Notes on a minibinder for a spider ubiquitin-like protease domain

The binder covers a largely hydrophobic surface of helices and neighboring strands on the target, a ubiquitin-like protease family profile domain-containing protein from Oedothorax gibbosus.

Target sequence: MSADQLETFSIETYRLHSWWSFIANTFRYEGENTKVGHWVVFCNIKGVIYFFDPLGGTDEELLPHRTAEIKNLLQKFEQNGIEVRYVVRDGTLQSPGSGYCGEYCIYFIREITVAVCQEREENACEFLYQFLRSMDFQRRDKFVCEYVENISPVAARICKERDSRGVL

Starting binder, 75 residues: MKEIRVIKMGPSGNIAIVFNKGDFDITDDEVDEAFAEAKKQLEEDYPDEEIDWEELKEAIQIIADLLRSIGEELN

Structure prediction before any mutation:
């Protein structure tokens, strides 16, 4: 079962070394014929799993963008006594209904990976969260899009296609 | 050791791309190999699933661009 494979891999990887993951999820609502993708990040920093979901929310309510597989993985970490911290807590970072979840994830994981490699990871996730939260939605979305456009030509093309279609 | 892995997480169609902190100098050949292996594994494990191969390759390429940009910053 592929969900068991990810859970087993994640627990073993957690116990042996640090790892970084980049998860895209896809879900369908009943009555809709369109798959909707949503990106989240799990990262391990000194034995603590940080979960970054740019739409935010804890698991206190069943969020429609968060699949059973993601919820099961979060629960599996808890069952193994592994501390999980939700980075985004007080509402959404991305504009509601926007397609920018990938850009937020790329920004987050790149900045955290650099901080870890430079041995300045202490409170880095919280610092980045508060920095992003200091901006309103329009400025924040623009900031992460521009950030990603400077590092990935593929991502820049996708952003331009989204803007030219007027998908807002 | 570089590792870009694509893991199908269950019937909802989730696809996870997993990488470790490490070597950030990933080549175009390594990207092509990661995509080919992911496609082979997904076709074997989920033969009836409609998977957007272009979207998957674009996601892998974005991860490669991300890793390269980290390596450039750290040097």
């Amino acid at each position: 079962m592929s969900a068991d494979q990810l859970e087993t891999f994640s627990i073993e990887t957690y116990r042996l070394h640090s790892w970084w993951s980049f998860i895209a999820n896809t879900f369908r609502y009943e009555g809709e014929n369109t798959k909707v993708g949503h990106w989240v990040v799990f990262c391990n920093i000194k034995g603590v799993i940080y979960f970054f979901d740019p739409l935010g929310g804890t698991d206190e309510e069943l969020l429609p963008h968060r699949t059973a597989e993601i919820k099961n993985l979060l629960q599996k970490f808890e069952q193994n006594g592994i501390e999980v911290r939700y980075v985004v807590r007080d509402g959404t970072l991305q504009s509601p209904g926007s397609g920018y979840c990938g850009e937020y994830c790329i920004y987050f994981i790149r900045e955290i990976t650099v901080a870890v490699c430079q041995e300045r990871e202490e409170n880095a996730c919280e610092f980045l969260y508060q920095f992003l939260r200091s901006m309103d939605f329009q400025r924040r979305d623009k900031f992460v899009c521009e950030y990603v456009e400077n590092i990935s030509p593929v991502a820049a093309r996708i952003c331009k296609e989204r803007d030219s279609r007027g998908v807002l | 050791m570089k590792e870009i892995r694509v893991i199908k997480m269950g019937p909802s169609g989730n696809i996870a791309i997993v990488f470790n902190k490490g070597d950030f100098d990933i080549t175009d050949d390594e990207v092509d190999e990661a995509f080919a292996e992911a496609k082979k594994q997904l076709e074997e494990d989920y033969p009836d699933e409609e998977i957007d191969w272009e979207e998957l390759k674009e996601a892998i390429q974005i991860i490669a661009d991300l890793l390269r940009s980290i390596g450039e910053e750290l040097n």

All structures and effects on binding here are computed by a model, not measured. Each trial edits the best design so far, called the template. Edits made together share one outcome, so explanations are inferences.

Trial 1 is K21E/A59M. The binder's loop residue Lys21 rests on the target's Val116 and Cys117, and Ala59, in its second helix, grazes target Trp39. The result is expected to be a stronger binder and becomes the template. Glu21 now hydrogen-bonds to target His17 and pairs backbones with Trp19, while Met59 packs on Trp39. Either the anchored loop or methionine's longer reach could account for the gain.

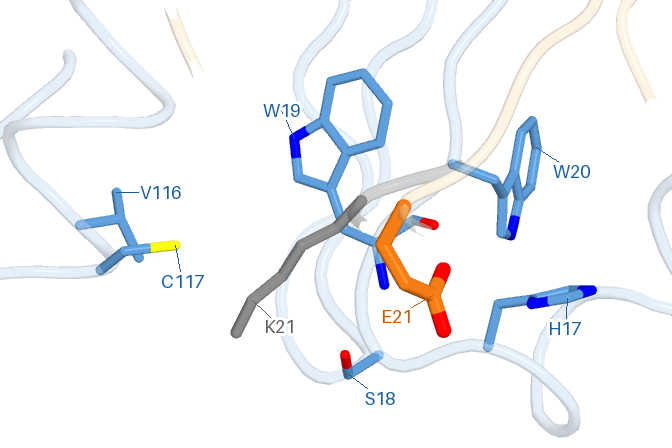
K21E near target His17, Trp19, Val116 and Cys117, with the old side chain gray, the new one orange and target residues blue. Each close-up shows one of several predicted models, with close polar atoms joined by dashes; the description keeps to bonds found in a majority of the models.

Trial 2 makes N20V/E21P. Binder Asn20, in the second strand, lies against target His17 and Trp20, next to Glu21 and its hydrogen bonds. A weaker binder is expected. Val20 makes only glancing contact, and Pro21 touches target Trp19 without bonding to it. Proline lacks a backbone NH, which probably hinders that pairing.

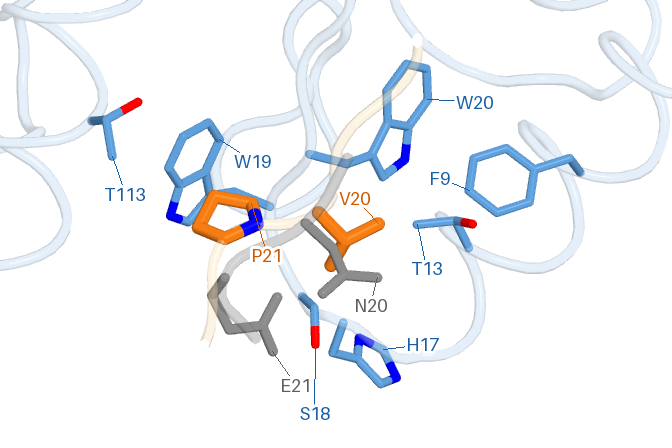
N20V/E21P with target His17, Trp19 and Trp20.

Trial 3 combines N14M/E21Q/Y46W, all in loops. Binder Asn14 hydrogen-bonds to target Thr67 and the Asn25 backbone, Glu21 to His17 and Trp19, and Tyr46 to the Met1 backbone. This design is expected to bind more weakly. Met14 and Trp46 offer only packing, and Gln21 bonds to target Trp19 but leaves His17. Added bulk apparently does not repay the lost hydrogen bonds.

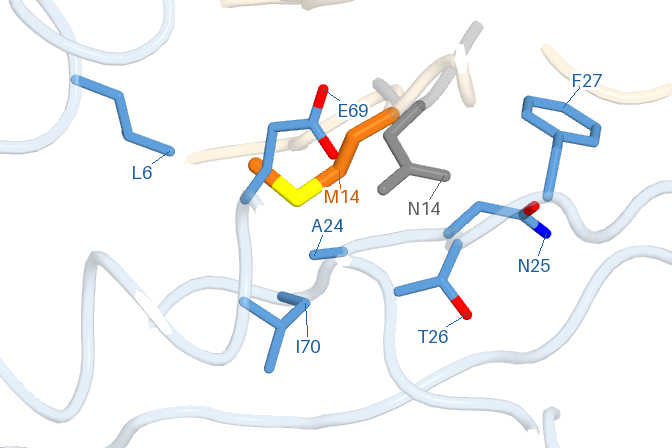
N14M among target Ala24, Asn25, Glu69 and Ile70.

In trial 4, I17S/N20Y/S69Q, binder Ile17 starts out paired with the backbone of target Ile23, Asn20 against His17 and Trp20, and Ser69 hydrogen-bonded to Arg110. The expectation is a weaker binder. Ser17 and Tyr20 move to target Phe22 and Trp19, and Gln69 merely packs on Arg110 and Ile151. Binder Ile15 also loses its backbone bond to target Asn25, suggesting that the paired strands loosen, as serine's lower strand preference might predict.

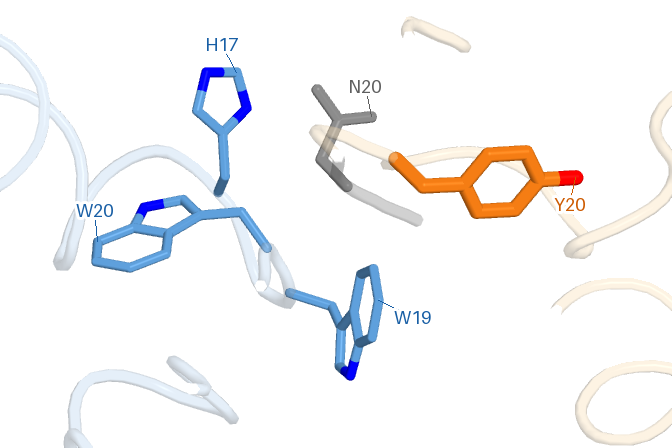
N20Y beside target His17, Trp19 and Trp20.

Trial 5 tests A16P/F19N/N20V in the same strand. Binder Ala16 touches target Leu6 and Ala24, Phe19 packs on Trp19 and pairs backbones with Ser21, and Asn20 meets His17 and Trp20. Again the design is expected to be a weaker binder. Pro16 hardly makes contact, Asn19 bonds to target His17 instead of Ser21, and Val20 shifts to Trp19. A proline and the loss of an aromatic ring plausibly disturb the strand's alignment.

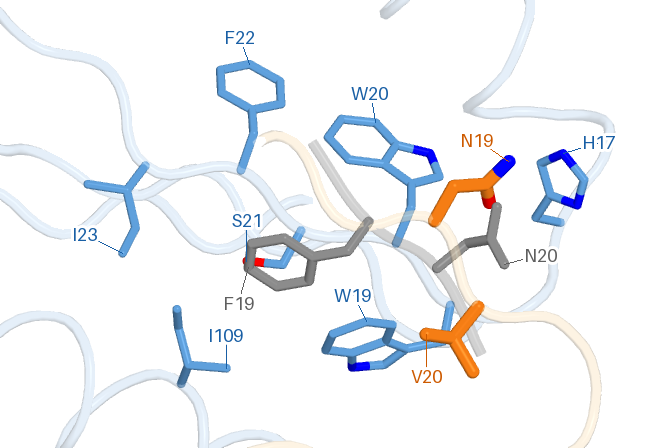
F19N/N20V along target His17, Trp19, Trp20 and Ser21.

Trial 6 changes three loop positions with E3D/M9E/G22N. Binder Glu3 brushes target His17, Gly22 has no lasting contact, and Met9 packs on target Leu6, Glu69 and Ile70 and bonds to the Ala3 backbone. The variant is expected to be a stronger binder, and these edits join the template. Asp3 and Asn22 only skim target His17, but Glu9 hydrogen-bonds to the backbone of target Gln5 and Leu6. A carboxylate suits the free NH groups at the start of a helix, making this capping a likely, though unisolated, cause.

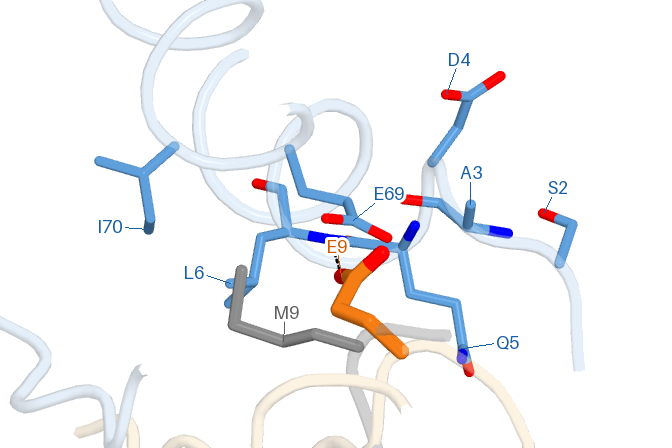
M9E near target Gln5, Leu6, Glu69 and Ile70.

Trial 7 is V18A/I63Q/E73H. Binder Val18 packs on target Phe9 and Phe22, and Ile63 on Ile23. Glu73, also in the second helix, forms a salt bridge with target Arg110 and contacts Val114 and Gln118. A much weaker binder is expected. Ala18 loses target Phe22, Gln63 puts a polar group against Ile23, and His73 keeps Val114 and Gln118 but not the salt bridge. Lost charge pairing and poorer hydrophobic packing may add up.

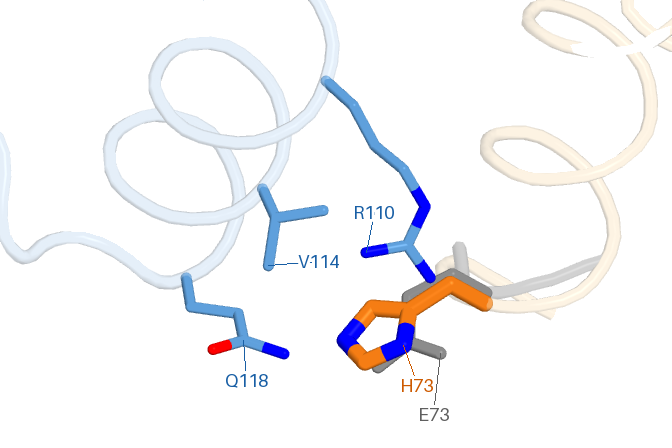
E73H with target Arg110, Val114 and Gln118.

Trial 8 introduces N20D/D45P/I62V. Binder Asn20 now hydrogen-bonds to target His17, Asp45 in the first helix has no regular partner, and Ile62 sits among target Ile106, Ser152, Val154 and Ala155. Binding is expected to be weaker. Asp20 leaves target His17 and Trp20, and the smaller Val62 loses Ser152. Pro45 stays off the interface but could strain its helix.

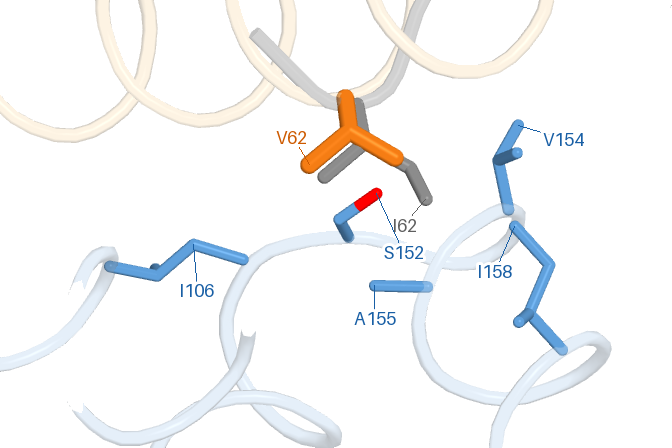
I62V amid target Ile106, Ser152, Val154 and Ala155.

Trial 9 applies G13F/N14I/L74A. Binder Gly13 grazes target Phe27, Asn14 bonds to Thr67, and Leu74, at the helix end, rests on Cys117. This too is expected to be a weaker binder. Phe13 pairs backbones with target Asn25, Ile14 moves to Phe22, Ala24 and Glu69, and Ala74 still reaches Cys117. The loop seems to shift, sacrificing the Thr67 bond.

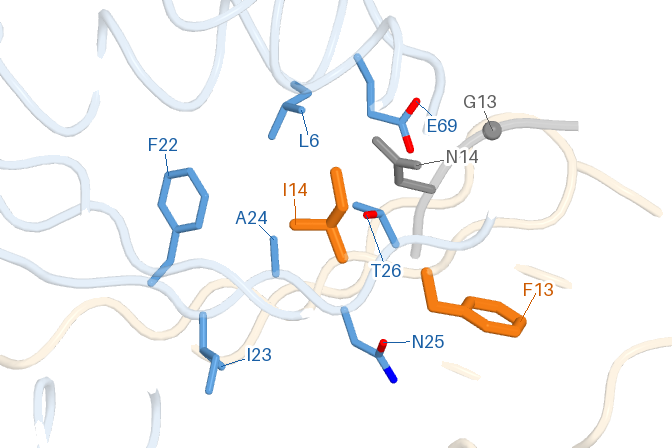
G13F/N14I near target Phe22, Ala24, Asn25 and Glu69, with the old binder laid onto the new pose.

Trial 10 is G13R/I15V/D45Y. Binder Gly13 skims target Phe27, Ile15 pairs backbones with Asn25, and Asp45 has no stable contact. The design is expected to be an equally strong binder, and the template stays. Val15, also beta-branched, preserves the pairing. Arg13 reaches target Phe27 and Tyr45 reaches Met1, but these peripheral contacts seem to add little.

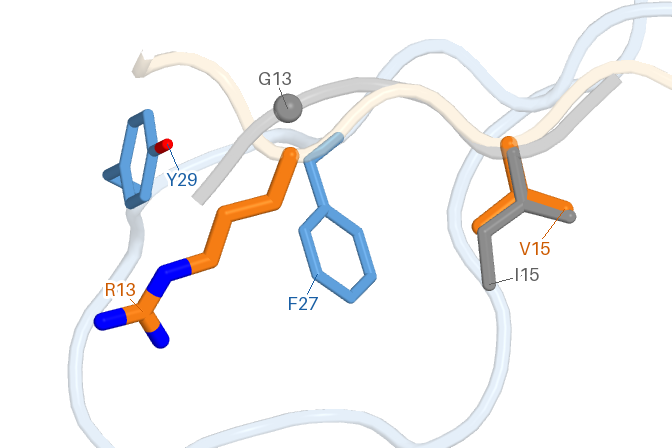
G13R/I15V near target Phe27 and Tyr29.

Trial 11, N14G/L74G, removes the binder side chains that meet target Thr67 and Cys117, respectively. The outcome is an expected weakening of binding. Gly14 scarcely contacts the target and Gly74 lets go, while binder Glu21 loses its backbone pairing with target Trp19. Missing side chains and a more flexible backbone may both contribute.

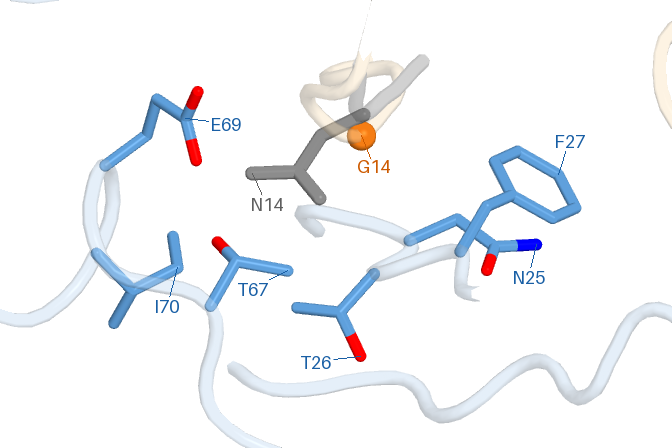
N14G beside target Asn25, Thr26, Phe27 and Thr67.

Trial 12 makes I7H/L66F. Binder Ile7, in the first strand, packs on target Gln5, Leu6 and Phe9, and helical Leu66 on Ile106, Ile109 and Arg110. The pair is expected to give a far weaker binder. His7 retains only target Phe9, and Phe66 trades Ile109 for Val148 and Ile151. Binder Glu9 also loses its bond to target Leu6. Rigid rings probably fit these aliphatic sites poorly.

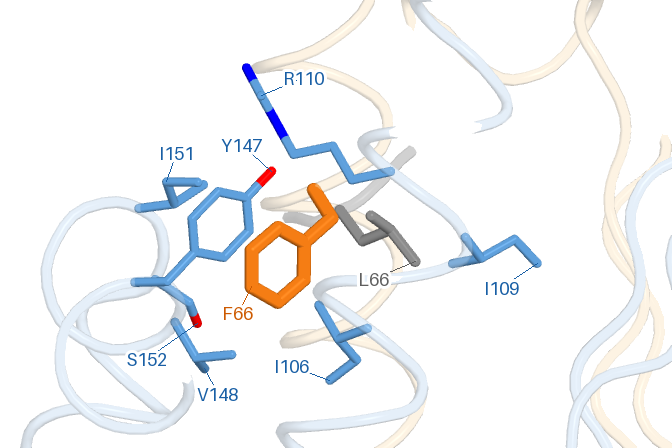
L66F among target Ile106, Ile109, Arg110, Val148 and Ile151.

Trial 13 brings E9A/S12T/L74K. Binder Glu9 caps the target helix at Gln5 and Leu6, Ser12 has no persistent contact, and Leu74 touches target Cys117. The design is expected to be a weaker binder. Thr12 remains free and Lys74 keeps the Cys117 contact, but Ala9 can only pack on target Leu6. That is consistent with the cap being useful.

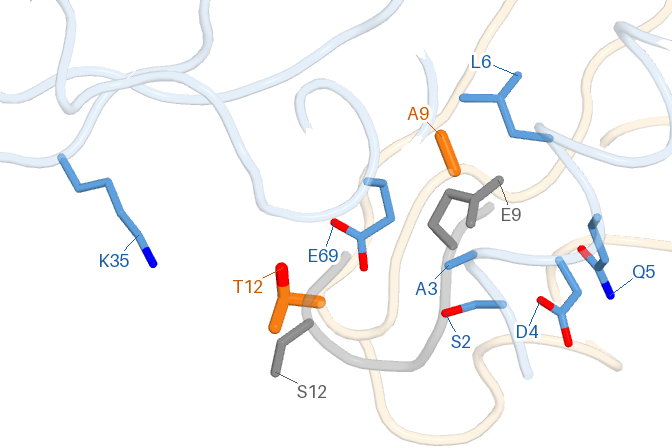
E9A/S12T near target Gln5, Leu6 and Glu69.

Trial 14 tries V18M/F19L/D65F. Binder Val18 packs on target Phe9 and Phe22, Phe19 lies along Trp19, Ser21 and Phe22, and helical Asp65 hydrogen-bonds to Ser152. Neither a stronger nor a weaker binder is expected, so the template is kept. Met18 adds target Thr13, Leu19 preserves the Ser21 pairing, and Phe65 packs on Ser152, Val154 and Ala155. New packing may offset the lost hydrogen bonds, including Asp65's.

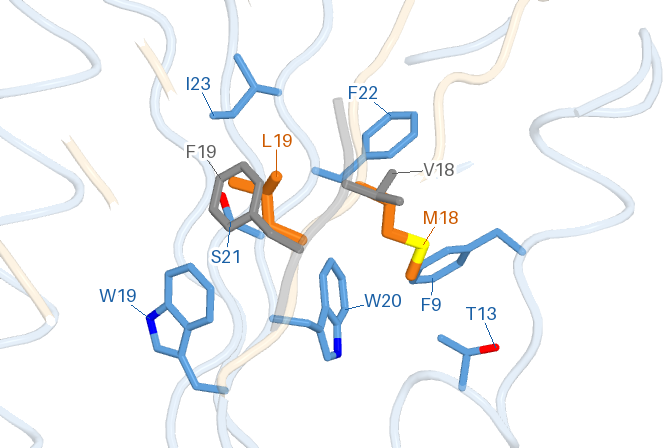
V18M/F19L with target Phe9, Thr13, Trp19, Ser21 and Phe22.

Trial 15 is A16M/Y46M/I70T. Binder Ala16 fits against target Leu6 and Ala24, Tyr46 brushes Met1, and helical Ile70 packs on Arg110 and Thr113. A markedly weaker binder is expected. Met16 adds target Phe22, Met46 loses contact, and Thr70 gives up Arg110. Neighboring contacts at binder Ile7, Glu9 and Asn14 also fall away, so methionine may crowd a site suited to alanine.

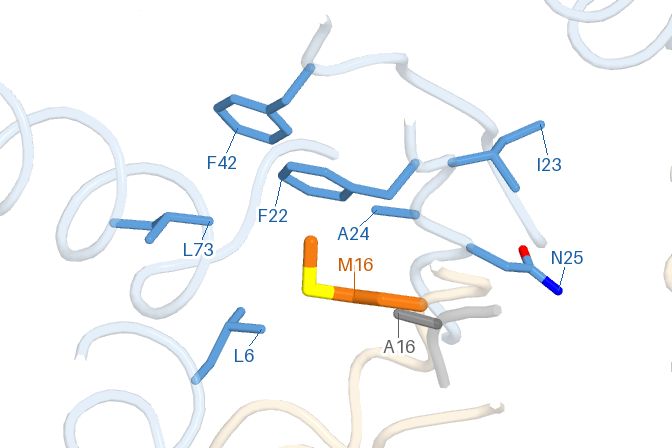
A16M against target Leu6, Phe22 and Ala24.

The best design overall comes from trial 6 and carries E3D/M9E/K21E/G22N/A59M. It is expected to be a stronger binder than the start, and its interface is predicted with confidence.

Final sequence: MKDIRVIKEGPSGNIAIVFNENDFDITDDEVDEAFAEAKKQLEEDYPDEEIDWEELKEMIQIIADLLRSIGEELN

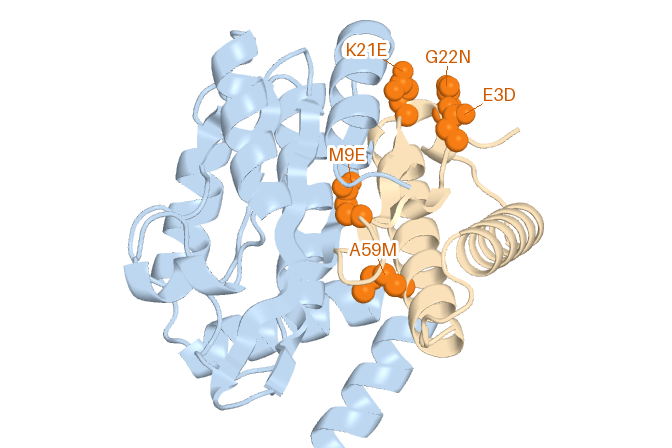
The final complex, with the target pale blue, the binder pale orange and side chains that differ from the start as orange spheres.

For this target, the predictions favor a binder whose residues 15 to 21 pair with the strand running from target Trp19 to Asn25. That means a small side chain at binder position 16, sizeable hydrophobic ones at 18 and 19, and no proline. Around the strand they favor aliphatic Ile7 against target Leu6 and Phe9, Glu9 capping the first helix, Asn14 at Thr67, and Asn20 and Glu21 at His17.

On the binder's second helix, they favor Met59 against target Trp39, aliphatic residues at 62, 63, 66, 70 and 74, and Ser69 and Glu73 facing target Arg110. Binder positions 15 and 65 appear more tolerant. With the caution that no edit was tried alone, the changes to avoid are rings at 7 or 66, polar or smaller residues at the packed sites, and replacing the asparagines at 14 and 20.